Interviewer: The target is ependymin from Clupea harengus.

Target sequence: EHQPCRPPPQTHGNLWVTAAKGAPASVGEFNYDSQARKLHFKDDALHVNKTDHLEMLIFFEEGIFYDIDSHNQSCHKKTLQSTYHCLEVPPNATHVTEGYLGSEFIGDQGVRMRKWRKRVPELDGVVTVATTSCGCVTLFATLFTDSNDVLVFNFLDVEMKVKNPLEVFVPPSYCDGVALEEEGDTFFGLFH

Starting binder sequence: GKTTRQLLDELAQKAIEAYKQSEGKSKDELRAIVKKLVDEFVEELNDDSLTVFWFILFKPDGGAILDVHVIDPGEPFVLAFRIRLKR

Predicted structure:
């Protein structure tokens, strides 16, 4: 019986999120601290065809996130309606299979992976996560909802460090004193 | 007939060859070439119970990452590749 592996303590990279219903992709840079349970994501406007910028600072332990717009220097502090996310293998996830992320026709490319699955009633669906077999680095993750919607998270160019570690998880000064809004979202809902 | 994995591997090989021969093409032209290869793969796969997700990410050094997922949303199943493309 396989136990869920422990993720690297700090990672950064690119995140590419796609949806089955043709929702716009979210593409950007992420920084994740698995020990402090904090995530920073900022989209890359050059890779998305929309006028709104997405920048999020998510504090999973506290159950809150900041919706940040540095253009307007505006900040909304919101409730995170579930602590589930796909940056790492969920607790008590089931090992599904091992595989290879690559092609047999491409020598010396690819990586061996392990796939994990967790039914998450709070999301009315199943979260799957694929990690490297060695090091437990997330490669991609999928939310399958009970209504057959699919959301795919692809983690690219992942390095085992965060950028600007003294600053990346610090809310900008214009977030100071912002009241917590009653309405919020799940981690997965932020990437519609 | 060919399996889904076999078709996916062929798509990867076609993308590699097309990218090797892509000197002088713009990012938009390269995306269109890859999209055509993916569309042909989807047509050959001929299974409307499966959904194909893909993207190409161009790198500053002139290379790219191509990622393709074949997904059965009714049963959590994913068959995928992620390859680095070089000229």
């Amino acid at each position: 019986e396989h136990q869920p592996c422990r993720p690297p303590p700090q990672t950064h990279g690119n995140l590419w999120v796609t949806a089955a219903k043709g929702a716009p992709a979210s593409v950007g840079e992420f920084n994740y601290d698995s020990q402090a349970r904090k995530l920073h994501f900022k989209d890359d406007a050059l890779h998305v065809n929309k006028t709104d910028h997405l920048e999020m600072l998510i504090f999973f332990e506290e159950g809150i996130f900041y919706d940040i717009d540095s253009h307007n220097q505006s900040c909304h502090k919101k409730t995170l309606q579930s602590t589930y996310h796909c940056l790492e293998v969920p607790p008590n996830a089931t090992h599904v299979t091992e595989g290879y992320l690559g092609s047999e026709f491409i020598g010396d490319q690819g990586v061996r992976m392990r796939k994990w699955r967790k039914r998450v009633p709070e999301l009315d669906g199943v979260v799957t996560v694929a990690t490297t077999s060695c090091g437990c680095v997330t490669l991609f993750a999928t939310l399958f909802t009970d209504s057959n919607d699919v959301l795919v998270f692809n983690f690219l160019d992942v390095e085992m460090k965060v950028k600007n570690p003294l600053e990346v998880f610090v809310p900008p000064s214009y977030c100071d004193g912002v009241a917590l809004e009653e309405e919020g979202d799940t981690f997965f809902g932020l990437f519609h | 007939g060919k399996t889904t994995r076999q078709l996916l591997d062929e798509l990867a090989q076609k993308a590699i060859e097309a990218y090797k021969q892509s000197e002088g093409k713009s990012k938009d032209e390269l995306r269109a070439i890859v999209k055509k290869l993916v569309d042909e793969f989807v047509e050959e796969l001929n299974d409307d119970s499966l959904t194909v997700f893909w993207f190409i990410l161009f790198k500053p050094d002139g290379g790219a990452i191509l990622d393709v997922h074949v997904i059965d949303p009714g049963e959590p199943f994913v068959l995928a590749f992620r390859i680095r493309l070089k000229r």

All structures, and all verdicts on whether binding rises, falls or holds, are computed rather than measured.

What happens in the first trial, with binder mutations K59H, D67H and R84L?

Designer: Lys59 forms a salt bridge with target Asp157, Asp67 grazes target Asn154, and the Arg84 backbone hydrogen-bonds to target Gln109. The variant scores below the start, which remains the current lead. Leu84 keeps the backbone bond and His67 makes little contact, but His59 loses the salt bridge. That may be the cost, though no mutation is isolated.

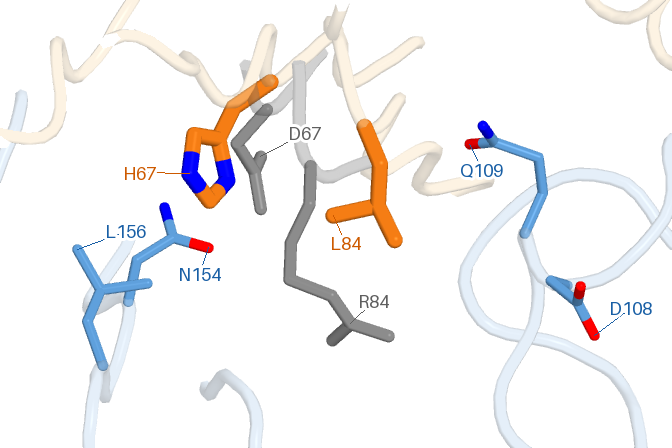
R84L and D67H near target Gln109, Asn154 and Leu156, with old side chains gray, new ones orange and target residues blue. These views use one predicted model apiece and draw its polar contacts as dashes; the discussion ignores those that don't recur across predictions.

Interviewer: What about F81Y, in the third strand?

Designer: Phe81 rests against target Gly102. Predicted affinity increases sharply, and this becomes the current lead. Tyr81 lies against both Gly102 and Ser103 of the target, so a ring with a polar tip probably suits this loop.

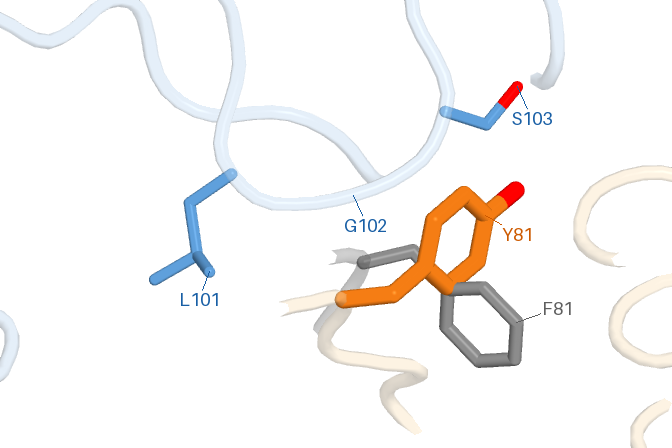
F81Y beside target Leu101, Gly102 and Ser103.

Interviewer: And R82I, next door?

Designer: Arg82 touches target Leu101 and Leu156 and hydrogen-bonds to the target backbone at Leu139 and Phe155. The mutant ranks lower. Of these contacts, isoleucine keeps only Leu101, suggesting that the site needs arginine's reach and hydrogen-bond donors.

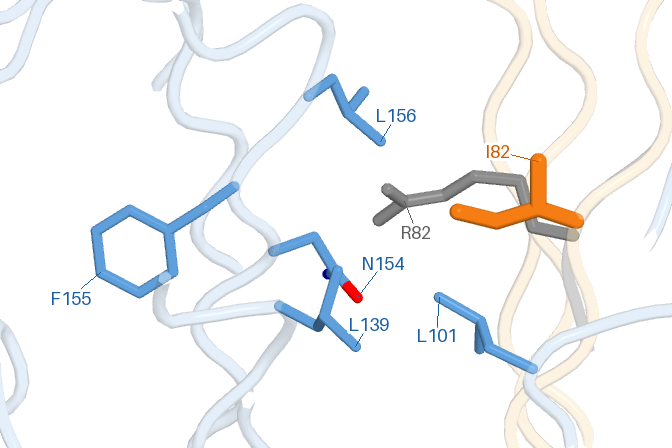
R82I among target Leu101, Leu139, Phe155 and Leu156.

Interviewer: How does P76M fare?

Designer: Pro76, also in the third strand, meets target Phe144. Methionine scores above it and is carried forward. It keeps that contact and adds target Val126. Either the longer side chain or the release of proline's backbone constraint could help.

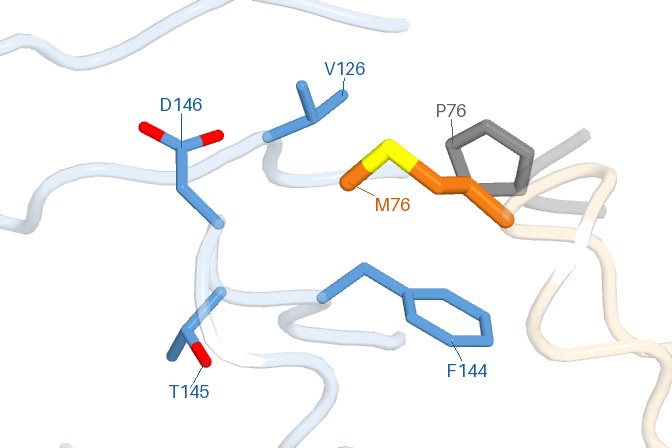
P76M near target Val126 and Phe144.

Interviewer: What does F53K do in the first strand?

Designer: Phe53 sits against target Thr18. The ranking is about the same, so the mutation is not kept. Lys53 contacts target Ala20 and bonds to the backbone of target Gly22, apparently an even trade.

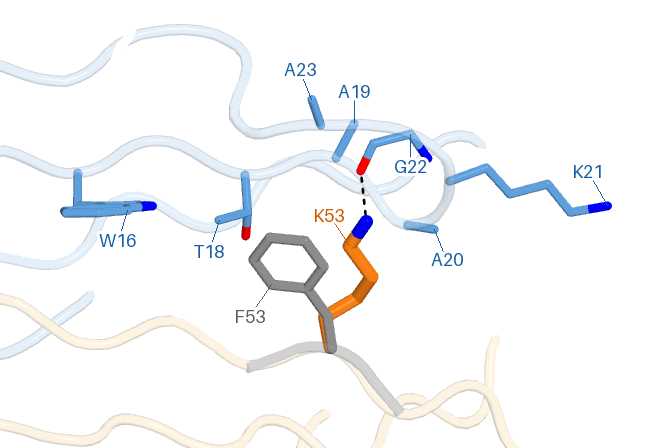
F53K near target Thr18, Ala20 and Gly22.

Interviewer: And F55Y, F77D and R84F together?

Designer: Phe55 contacts target Trp16, Asn154 and Leu156, Phe77 brushes target Lys115 and Phe144, and Arg84 hydrogen-bonds to target Asp108 and Gln109. The trio scores level with the current lead, which stays. Tyr55 exchanges target Asn154 for Val27, Asp77 pairs with target Arg117, and Phe84 loses target Asp108 but reaches Val111. The effects may be small or may cancel.

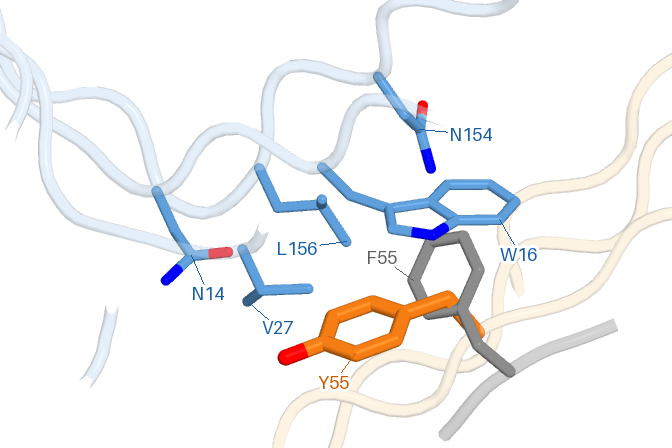
F55Y among target Trp16, Val27, Asn154 and Leu156.

Interviewer: What about R84F alone?

Designer: Arg84 bonds to the backbone of target Asp108 and, through its own backbone, to target Gln109. Predicted affinity is essentially unchanged. Phe84 retains the second bond and leans on target Gln109 and Val111, perhaps offsetting the loss of the first.

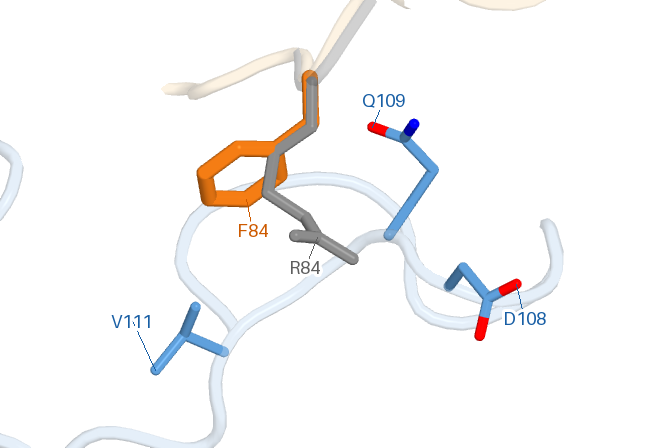
R84F beside target Asp108, Gln109 and Val111.

Interviewer: And Q13L, in the first helix?

Designer: Gln13 touches target Ile106. Leucine ranks about equally and is not adopted. It meets the same residue, so extra hydrophobicity seems to add little.

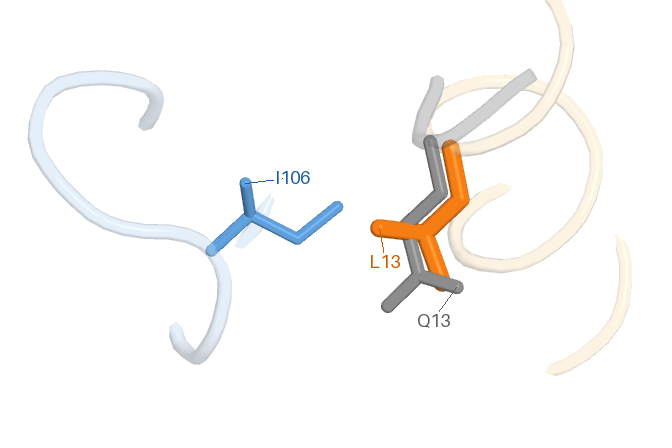
Q13L beside target Ile106.

Interviewer: What if F53K and F55Y are paired?

Designer: Phe53 contacts target Thr18, and Phe55 target Trp16, Asn154 and Leu156. The pair ranks higher and becomes the current lead. Lys53 spans target Trp16, Thr18 and Ala20, while Tyr55 meets target Trp16 and Val27. These strand neighbours may cooperate around the tryptophan, since F53K alone makes no difference, but there is no lone F55Y variant to settle it.

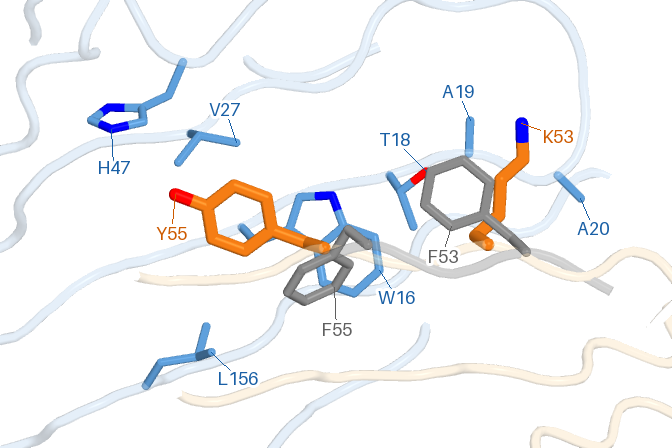
F55Y and F53K near target Trp16, Thr18, Ala20 and Val27.

Interviewer: How about K53M, W54F and F77Q?

Designer: Lys53 has the contacts just described, while Trp54 and Phe77 only skim target Trp16 and Phe144, respectively. Predicted affinity decreases. Met53 gives up target Trp16 for Val152, Phe54 has no stable contact, and Gln77 stays peripheral. Looser packing around target Trp16 is plausible, but no single mutation can be blamed.

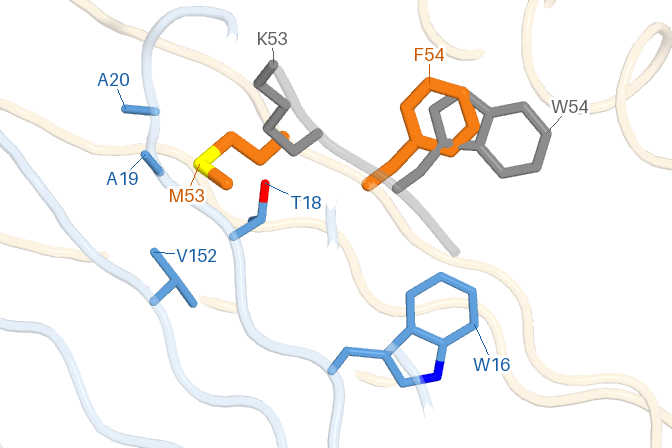
K53M and W54F near target Trp16, Thr18, Ala20 and Val152.

Interviewer: And F77D by itself?

Designer: Phe77 hardly reaches target Phe144. The variant scores alongside the current lead without replacing it. Asp77 forms a salt bridge with target Lys115, which may gain little because water competes for both charges.

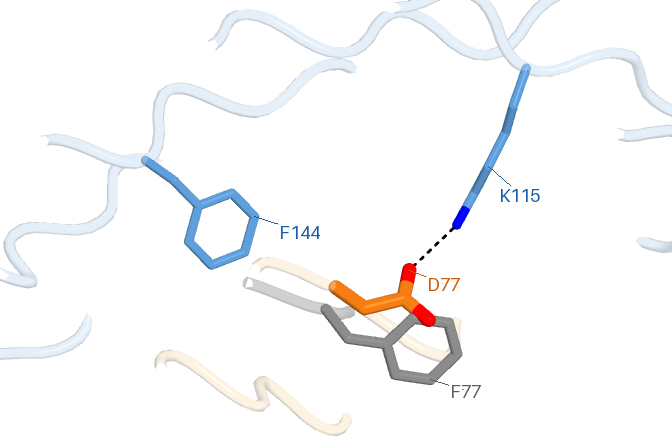
F77D near target Lys115 and Phe144.

Interviewer: What comes of Y55F, I65T and R84F?

Designer: Tyr55 contacts target Trp16 and Val27, Ile65 in the second strand touches target Leu156 and Asp157, and Arg84 bonds to target Asp108 and Gln109. This combination ranks lower. Phe55 keeps its partners and adds target His47, Thr65 loses target Asp157, and Phe84 again reaches target Val111. Since R84F is neutral on an earlier lead, the missing tyrosine hydroxyl or the smaller, more polar Thr65 is the likelier cause.

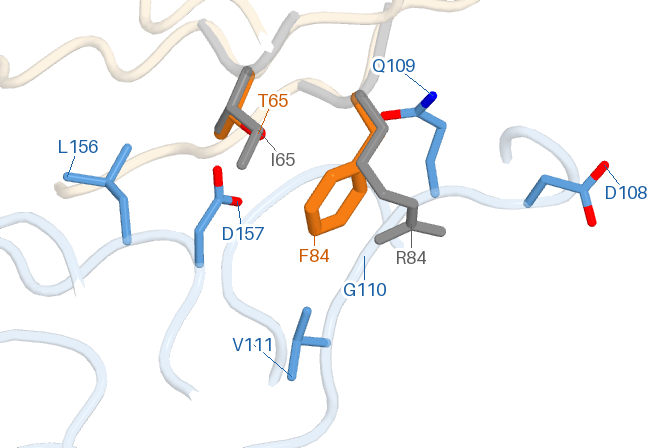
R84F and I65T near target Gln109, Val111, Leu156 and Asp157.

Interviewer: And Q13L with F77D?

Designer: Gln13 meets target Ile106, and Phe77 grazes target Phe144. Predicted affinity holds steady, and neither is kept. Leu13 has the same partner, while Asp77 only brushes target Lys115 and Phe144, so its salt bridge looks unreliable.

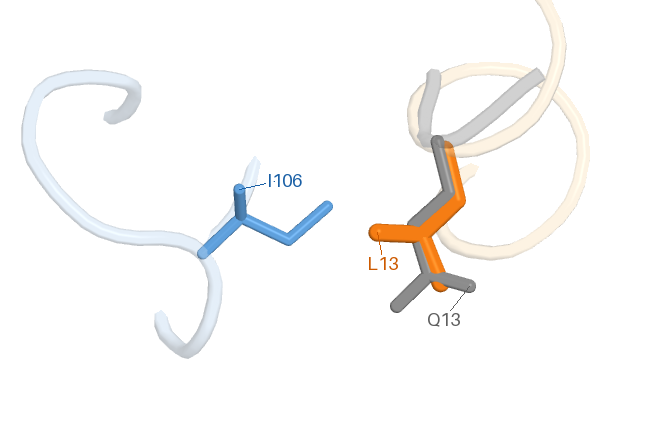
Q13L next to target Ile106.

Interviewer: How does R84F alone do on the current lead?

Designer: Arg84 here bonds to the target backbone at Asp108 and Gln109. The ranking hardly moves, so arginine stays. Phe84 keeps its own backbone bond to target Gln109 and lies against that residue and target Val111. This further implicates Y55F or I65T in the earlier decrease.

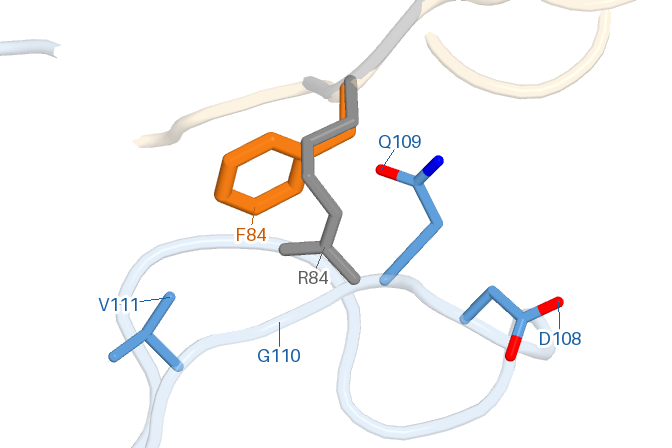
R84F beside target Asp108, Gln109, Gly110 and Val111.

Interviewer: What about D9V and Y55H?

Designer: Asp9, in the first helix, hydrogen-bonds to target Ser103, and Tyr55 rests on target Trp16 and Val27. The variant scores far below the current lead. Val9 cannot make that bond, and His55 leaves target Val27 while bonding to target Asn154. Binder Gln13, Ile16 and Lys53 also lose contacts. Two patches seem disturbed at once, and either mutation could dominate.

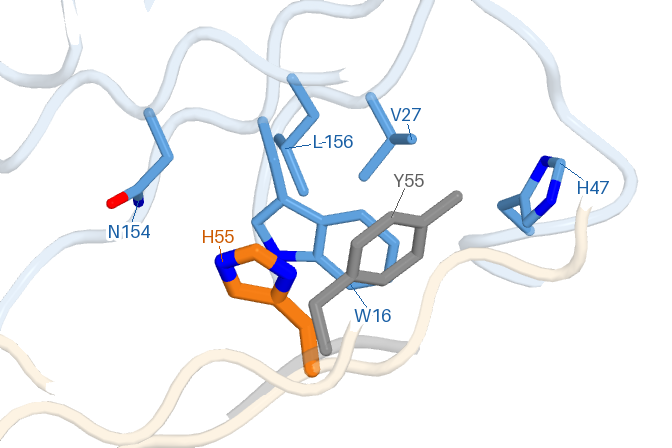
Y55H among target Trp16, Val27, Asn154 and Leu156.

Interviewer: And Q13W with K59R?

Designer: Gln13 touches target Ile106, and Lys59 pairs with target Asp157. The result ranks about the same, leaving the current lead in place. Trp13 keeps the same partner and Arg59 preserves the salt bridge, which probably explains the tie.

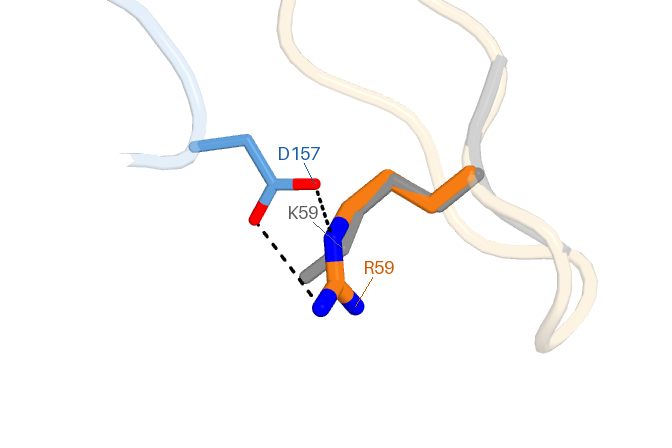
K59R beside target Asp157.

Interviewer: What do H69N, F77D and R84F do?

Designer: His69, in the second strand, contacts target Trp16 and Val152 and hydrogen-bonds to target Asn154. Phe77 skims target Phe144, and Arg84 bonds to target Asp108 and Gln109. Predicted affinity increases, and all three enter the current lead. Asn69 keeps histidine's partners, Asp77 stays peripheral, and Phe84 adds target Val111. F77D and R84F are each neutral alone, hinting that the smaller asparagine fits better, but a joint effect is possible and the contacts offer no clear explanation.

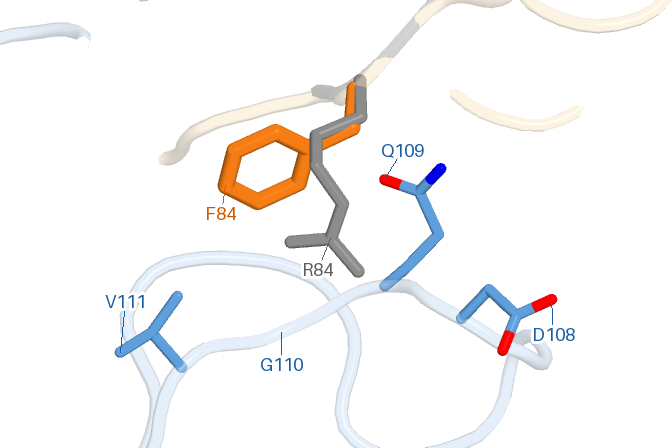
R84F near target Asp108, Gln109 and Val111.

Interviewer: How does I16N fare?

Designer: Ile16, in the first helix, leans on target Gln109. The mutant ranks slightly lower. Asn16 scarcely reaches that residue, suggesting a modest contribution from isoleucine's packing.

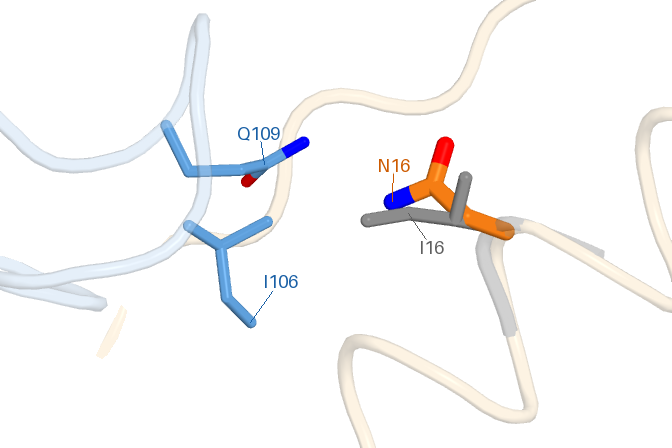
I16N near target Ile106 and Gln109.

Interviewer: And M76E?

Designer: Met76 now contacts only target Phe144. Glutamate scores about the same, so methionine stays. Glu76 makes a salt bridge and a backbone hydrogen bond with target Arg117. Two unlike side chains serve equally, so the earlier gain may reflect reach or the removal of proline more than hydrophobicity.

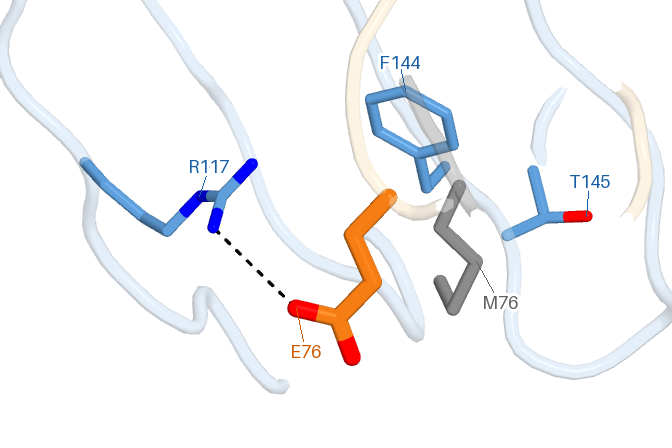
M76E near target Arg117 and Phe144.

Interviewer: Which design ranks highest overall?

Designer: The one carrying F53K, F55Y, H69N, P76M, F77D, F81Y and R84F. It scores far above the start, and its interface is confidently predicted.

Its sequence is: GKTTRQLLDELAQKAIEAYKQSEGKSKDELRAIVKKLVDEFVEELNDDSLTVKWYILFKPDGGAILDVNVIDPGEMDVLAYRIFLKR

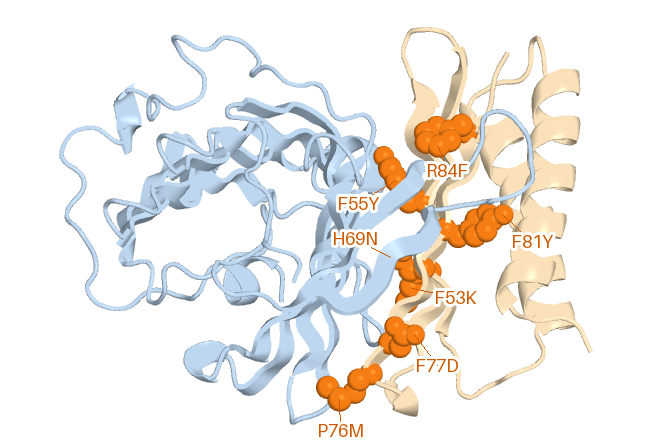
The whole final complex, with the target pale blue, the binder pale orange and side chains that differ from the start as orange spheres.

Interviewer: What does this target want from a binder?

Designer: In the binder's third strand, the predictions favor tyrosine at 81 against target Gly102 and Ser103, arginine at 82 to bond with the target backbone, and methionine or glutamate at 76. Around target Trp16, they favor binder Lys53 with Tyr55, and possibly a compact hydrogen-bonding residue at 69 facing target Asn154. Isoleucine at 16 helps slightly. A positive charge at 59 opposite target Asp157, isoleucine at 65 and aspartate at 9 look worth keeping, though that evidence comes from combined mutations.

Binder positions 13, 77 and 84 tolerate quite different side chains, and an added salt bridge does not by itself raise predicted affinity. The predictions argue against proline at 76, a short hydrophobic residue at 82 and, above all, valine at 9 combined with histidine at 55.